Scientist: The surface our antibody Fv covers is a patch of helices and loops on a Type II secretion system F family protein from an Armatimonadota bacterium.

The target: MTVSPTELDDFTRAFSSRVDSGESLTAVLGTLATTATNPTLSQAAADLVNDLRGGATLSQGMAKHPSVFDDEYRTVIRRGEATGRLDDALRILA

The starting binder: VH: EVKLVESGGGLVKPGGSLKLSCAASGFTLSKQYISWVRQTPEKRLEWVATIFDDGEFIYSLDSVKGRFTFFRDNARNTLYLQMSSLRSEDTAMYFCSRYSSSSSDNYWGQGTLVTVSS VL: DVLMTQTPLSLPVGLGDQASISCRSSQSPSDILAWLFMEWYLQKPGQSPKLLIYKASNRASGVPDRFSGSGSGTDFTLKISRVEAEDLGVYYCFQADDDGNTFGGGTKLEIK

How should I read the comparisons?

Colleague: Every structure and outcome here is predicted by computer, not measured. Numbering runs sequentially along each chain. Binder residues carry HC or LC, for heavy or light chain, and unlabelled residues are the target's. Each variant is built on the incumbent, the best design so far, and compared with it.

Scientist: HC D54, in CDR-H2, has no stable contact with the target. Does the HC D54L variant lose predicted affinity?

Colleague: No, it is predicted to gain, and becomes the incumbent. The leucine only grazes target G55, while LC F37 picks up A89. Shedding a charge near the interface may help, but the contacts explain little.

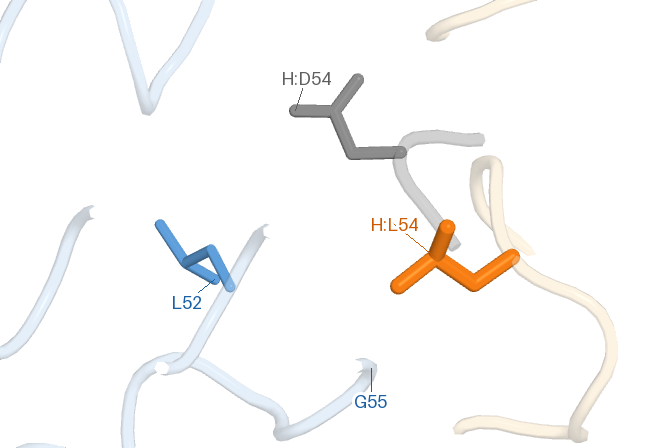
HC D54L near target L52 and G55, with the old binder overlaid on the new pose, the old side chain gray, the new one orange and target residues blue. The close-ups each come from a single predicted structure, whose polar contacts are dashed; the description keeps to bonds found in a majority of the models.

Scientist: HC N106, in CDR-H3, brushes R85. Does HC N106R favour binding or disfavour it in the model?

Colleague: It favours predicted binding, so we keep it. The arginine hydrogen-bonds to the T83 backbone, probably thanks to its longer reach. LC L33 also gains E72 and T75, although LC Y41 loses its bond to R85 and LC F37 leaves A89.

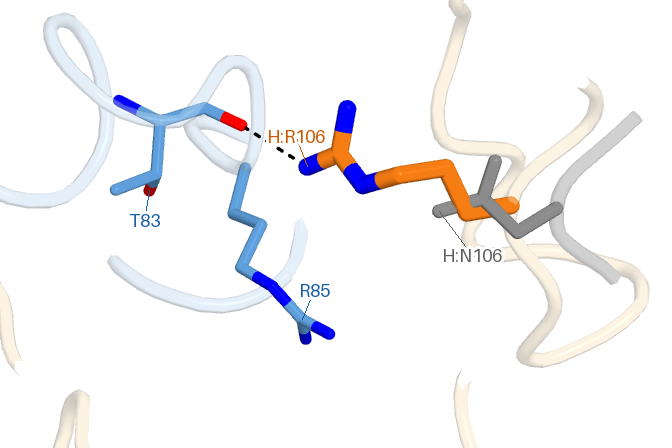
HC N106R with target T83 and R85.

Scientist: LC E39, in CDR-L1, lies against R85 and forms a salt bridge with it. Is LC E39P a predicted upgrade or downgrade?

Colleague: A large downgrade. Proline hardly reaches R85, and the bridge from LC D31 to R79 goes too. R85 likely needs its acidic partner, and proline may also distort the backbone.

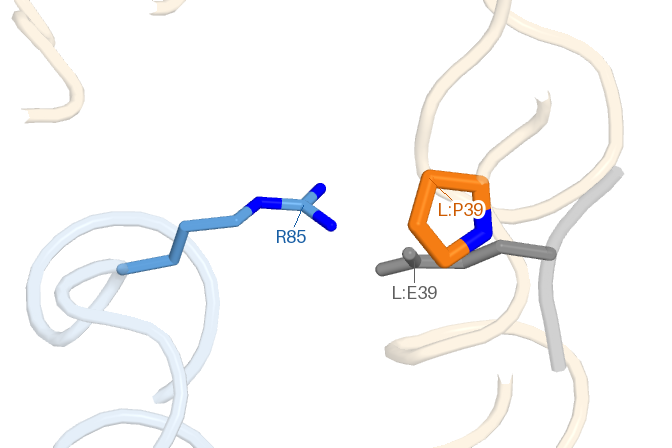
LC E39P with target R85.

Scientist: HC S35, in CDR-H1, makes glancing contact with T83. I suspect HC S35L binds more poorly than the incumbent. What is your reading?

Colleague: The prediction agrees: weaker binding. Leucine settles against T83, but HC W47 loses its contact there, and LC contacts with E72 and I92 disappear. The extra bulk seems to displace neighbours that already fit.

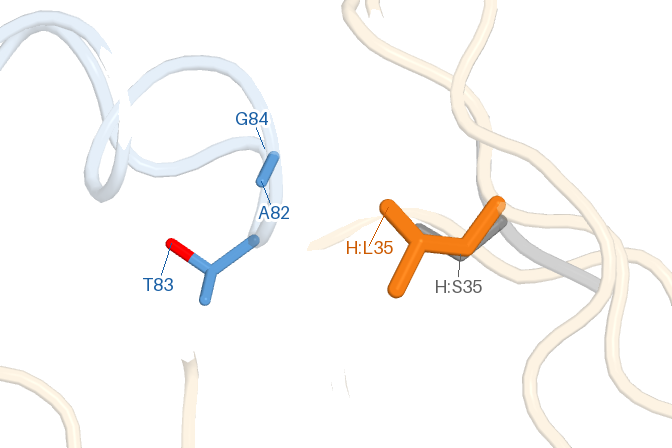
HC S35L with target A82, T83 and G84.

Scientist: HC K31, also in CDR-H1, holds no lasting contact. What's the binding verdict on HC K31N?

Colleague: Favourable: stronger predicted binding, and a new incumbent. Asparagine rests on S24 and hydrogen-bonds to the backbone of E23 and L25. A short amide plausibly suits this exposed backbone better than a long, flexible lysine.

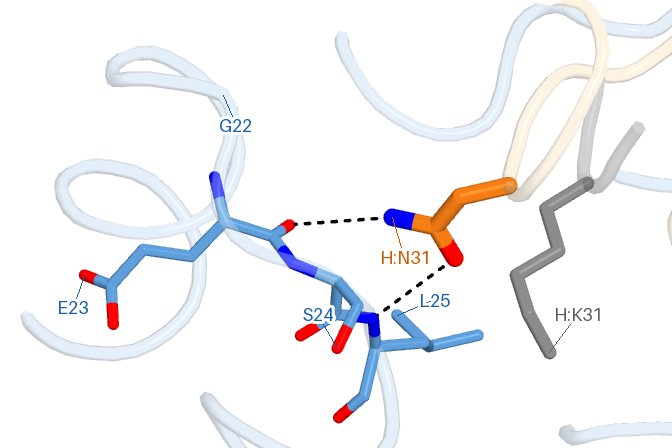
HC K31N with target G22, E23, S24 and L25.

Scientist: HC Y99, in CDR-H3, lies against R85 and D88 and hydrogen-bonds to D88. Does HC Y99S lose affinity?

Colleague: Yes, the predicted loss is large. Serine only skims G84 and R85. HC S103 picks up D87 and D88, but HC S101 loses its bond to D87. Serine's hydroxyl presumably cannot do the job without the ring's reach and surface.

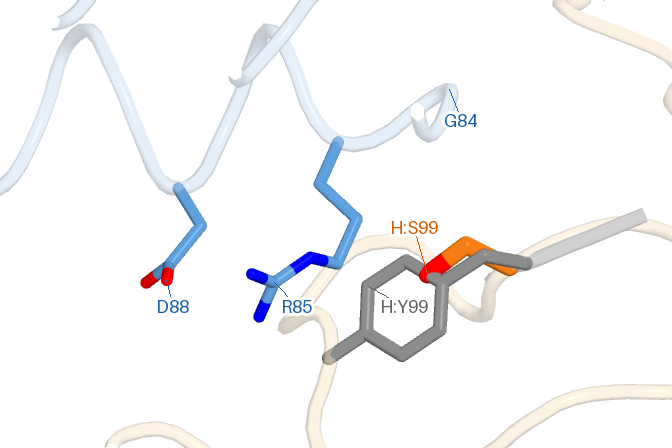
HC Y99S with target G84, R85 and D88.

Scientist: LC L33, in CDR-L1, nestles against E72, T75 and V76. Does LC L33N favour binding or disfavour it?

Colleague: It disfavours predicted binding. Those contacts give way to a hydrogen bond from the new residue's backbone to R79. Asparagine is similar in size but polar, so this helix face probably prefers a hydrophobic partner.

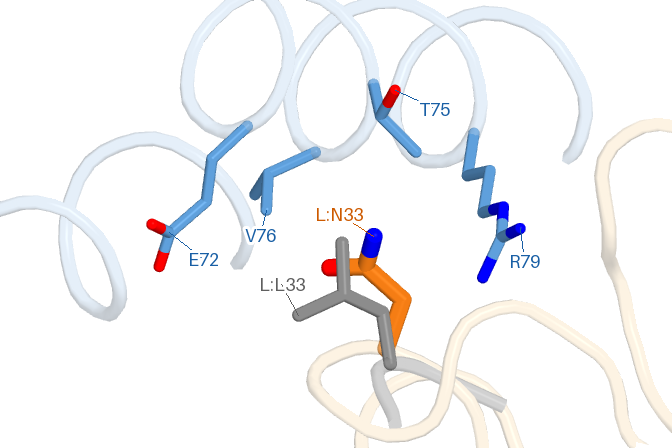
LC L33N with target E72, T75, V76 and R79.

Scientist: LC D98, in CDR-L3, forms salt bridges with R78 and R79. For binding, is LC D98V an upgrade or a downgrade?

Colleague: A steep predicted downgrade. Valine sits at the fringe of T75, R78 and R79, and several contacts elsewhere fall away. Leaving those adjacent positive charges without the aspartate is the likely cost.

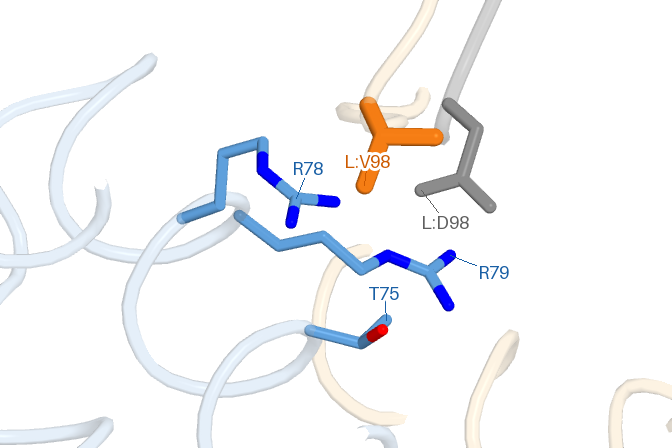
LC D98V with target T75, R78 and R79.

Scientist: HC F52, in CDR-H2, leans on L25, while LC D99, in CDR-L3, has no stable contact. My hunch is that HC F52Y/LC D99S binds more poorly than the incumbent. Does it?

Colleague: No, it is predicted to bind more strongly, and both mutations carry forward. Tyrosine keeps the L25 contact and adds a hydrogen bond to its backbone, while the serine stays unengaged. Bonds from HC N31 to E23 and HC Y33 to E81 lapse. The new hydroxyl is a plausible contributor, but this variant cannot separate the mutations.

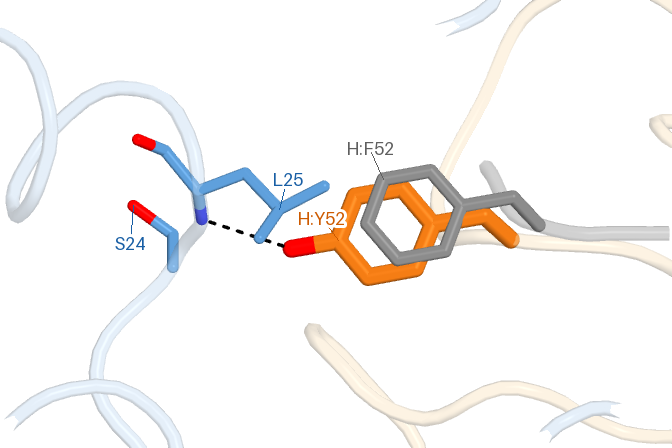
HC F52Y with target S24 and L25.

Scientist: HC Y33, in CDR-H1, covers E81, G84 and L86. What's the verdict on HC Y33I?

Colleague: Unfavourable: much weaker predicted binding. Isoleucine retains G84 and L86 but misses E81. HC Y52 now bonds to E81 and gives up the L25 backbone. A branched side chain apparently cannot span this patch as the broad ring does.

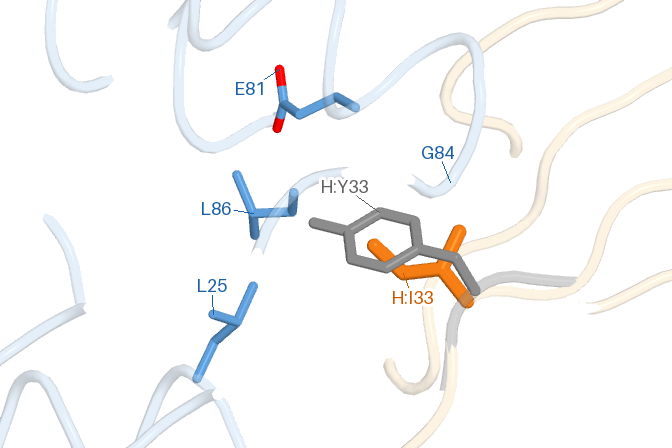
HC Y33I with target L25, E81, G84 and L86.

Scientist: HC Y52 contacts L25 and bonds to its backbone, and HC Y99 still engages R85 and D88. Does HC Y52F/Y99N lose affinity?

Colleague: Yes, heavily, in the prediction. Phenylalanine keeps the L25 contact without the bond. Asparagine trades R85 and D88 for G84 and a bond to the T83 backbone, while HC R106 loses its own T83 bond and sits near the like-charged R85. Either mutation could contribute.

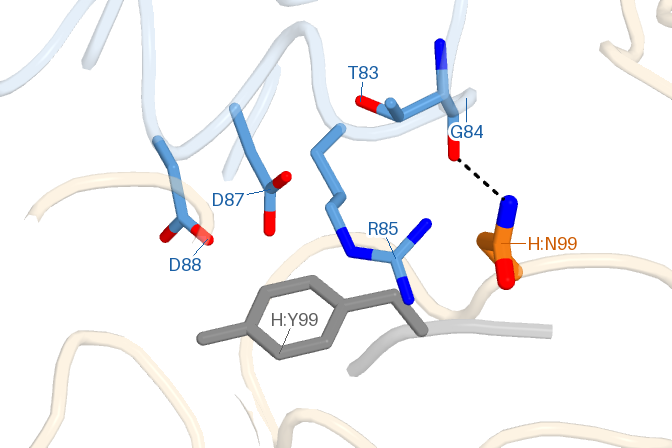
HC Y99N, from the HC Y52F/Y99N variant, with target T83, G84, R85, D87 and D88.

Scientist: Take HC Y99N alone, replacing that same ring against R85 and D88. Does it favour or disfavour binding?

Colleague: It disfavours predicted binding, though less severely than the pair. Asparagine merely brushes T83 and G84, HC R106 again swaps its T83 bond for proximity to R85, and HC S101 loses its D87 bond. As with serine, the ring seems to be missed, perhaps also as a brace for the loop. The pair's larger loss suggests that the HC Y52 hydroxyl helps too.

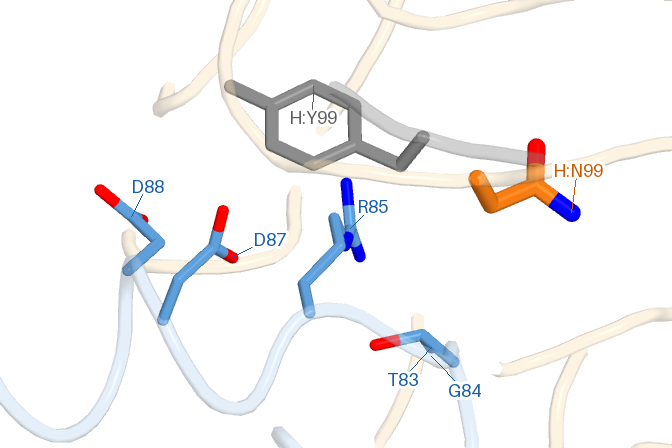
HC Y99N alone, with target T83, G84, R85, D87 and D88.

Scientist: In CDR-H2, HC G55 has no steady partner, and HC I58 touches T57 and E81. Is HC G55N/I58A an upgrade or a downgrade?

Colleague: A predicted upgrade, and the pair joins the incumbent. Asparagine meets target G55 and hydrogen-bonds to the backbone of L52 and A56. Alanine keeps E81 but releases T57. HC Y33 regains its E81 bond and reaches L25, and HC N31 bonds to the G22 backbone. New bonds and reduced bulk may both help, but neither mutation is tested alone.

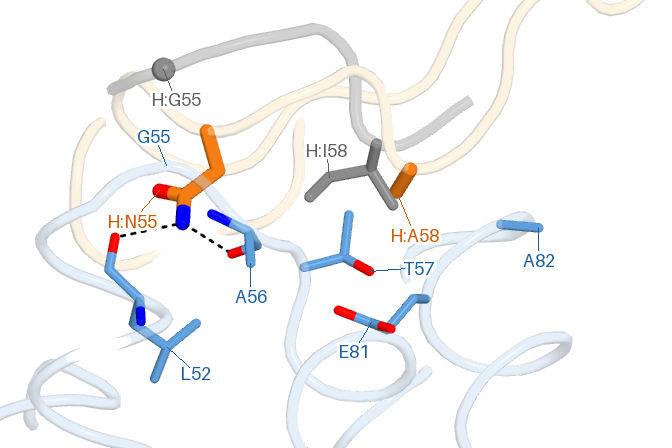
HC G55N/I58A with target L52, G55, A56, T57, E81 and A82.

Scientist: LC G100, in CDR-L3, makes no persistent contact. I suspect LC G100S binds more poorly than the incumbent. Do you agree?

Colleague: No, predicted binding is comparable, and the incumbent stays. Serine finds no partner either, which probably explains the indifference.

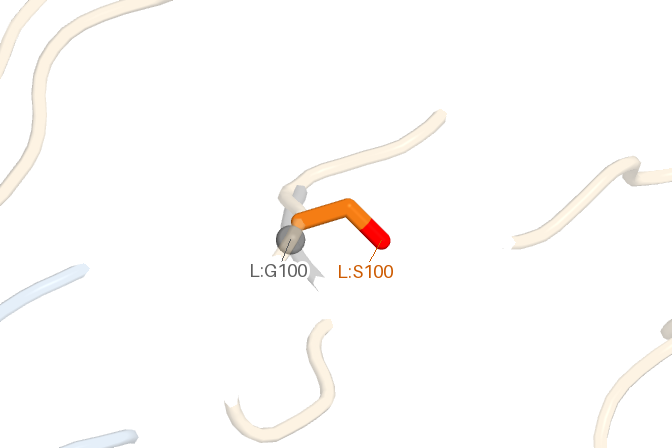
LC G100S, with no target residue close enough to draw.

Scientist: HC Y52 still holds L25, and HC S101, in CDR-H3, sits against D87 and hydrogen-bonds to D87 and R91. What's the verdict on HC Y52D/S101P?

Colleague: Unfavourable: far weaker predicted binding. Aspartate makes no stable contact, and HC N55 loses its hold on L52, G55 and A56. Proline touches D87 and bonds to R91 through its backbone, but has no hydroxyl to offer D87. Losing the ring or the serine could each matter, and their shares are unresolved.

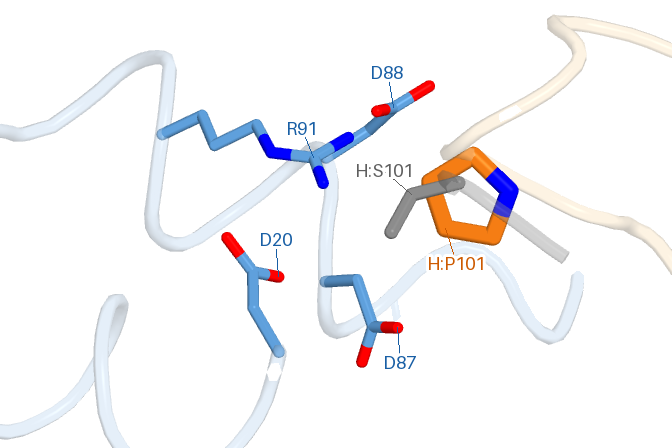
HC S101P, from the HC Y52D/S101P variant, with target D20, D87, D88 and R91.

Scientist: Which design is best overall?

Colleague: The one carrying HC K31N/F52Y/D54L/G55N/I58A/N106R and LC D99S. It is predicted to bind far better than the start, with a confidently modelled interface.

Its sequence: VH: EVKLVESGGGLVKPGGSLKLSCAASGFTLSNQYISWVRQTPEKRLEWVATIYDLNEFAYSLDSVKGRFTFFRDNARNTLYLQMSSLRSEDTAMYFCSRYSSSSSDRYWGQGTLVTVSS VL: DVLMTQTPLSLPVGLGDQASISCRSSQSPSDILAWLFMEWYLQKPGQSPKLLIYKASNRASGVPDRFSGSGSGTDFTLKISRVEAEDLGVYYCFQADDSGNTFGGGTKLEIK

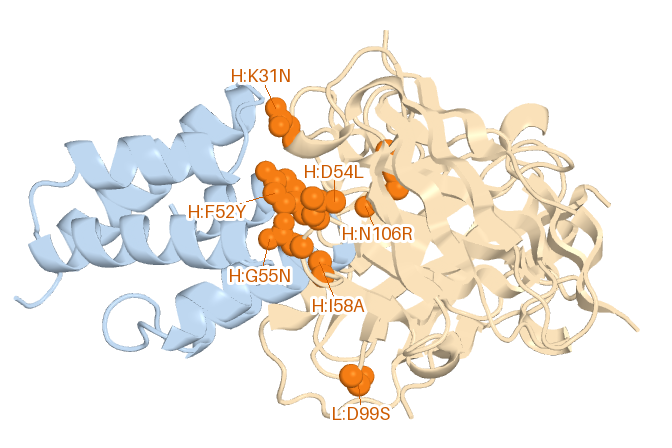
The whole final complex, with the target pale blue, the binder pale orange and side chains that differ from the start as orange spheres.

Scientist: So what does this target want from a binder?

Colleague: The predictions favour acids facing its arginines: LC E39 for R85, and LC D98, alongside LC D31, for the R78 and R79 patch. They favour tyrosines at HC 33 over E81, G84 and L86, at HC 99 against R85 and D88, and probably at HC 52 beside L25. The helix face around V76 suits the hydrophobic LC L33.

Exposed target backbone appears to reward hydrogen bonds, from HC N31 near S24 and HC R106 at T83. HC N55 near A56 and HC S101 at D87 fit the preference for polar partners, though neither is tested alone.

The predictions argue against removing the acids at LC 39 and LC 98, shrinking those rings, making LC 33 polar, or crowding T83 with a bulky residue at HC 35.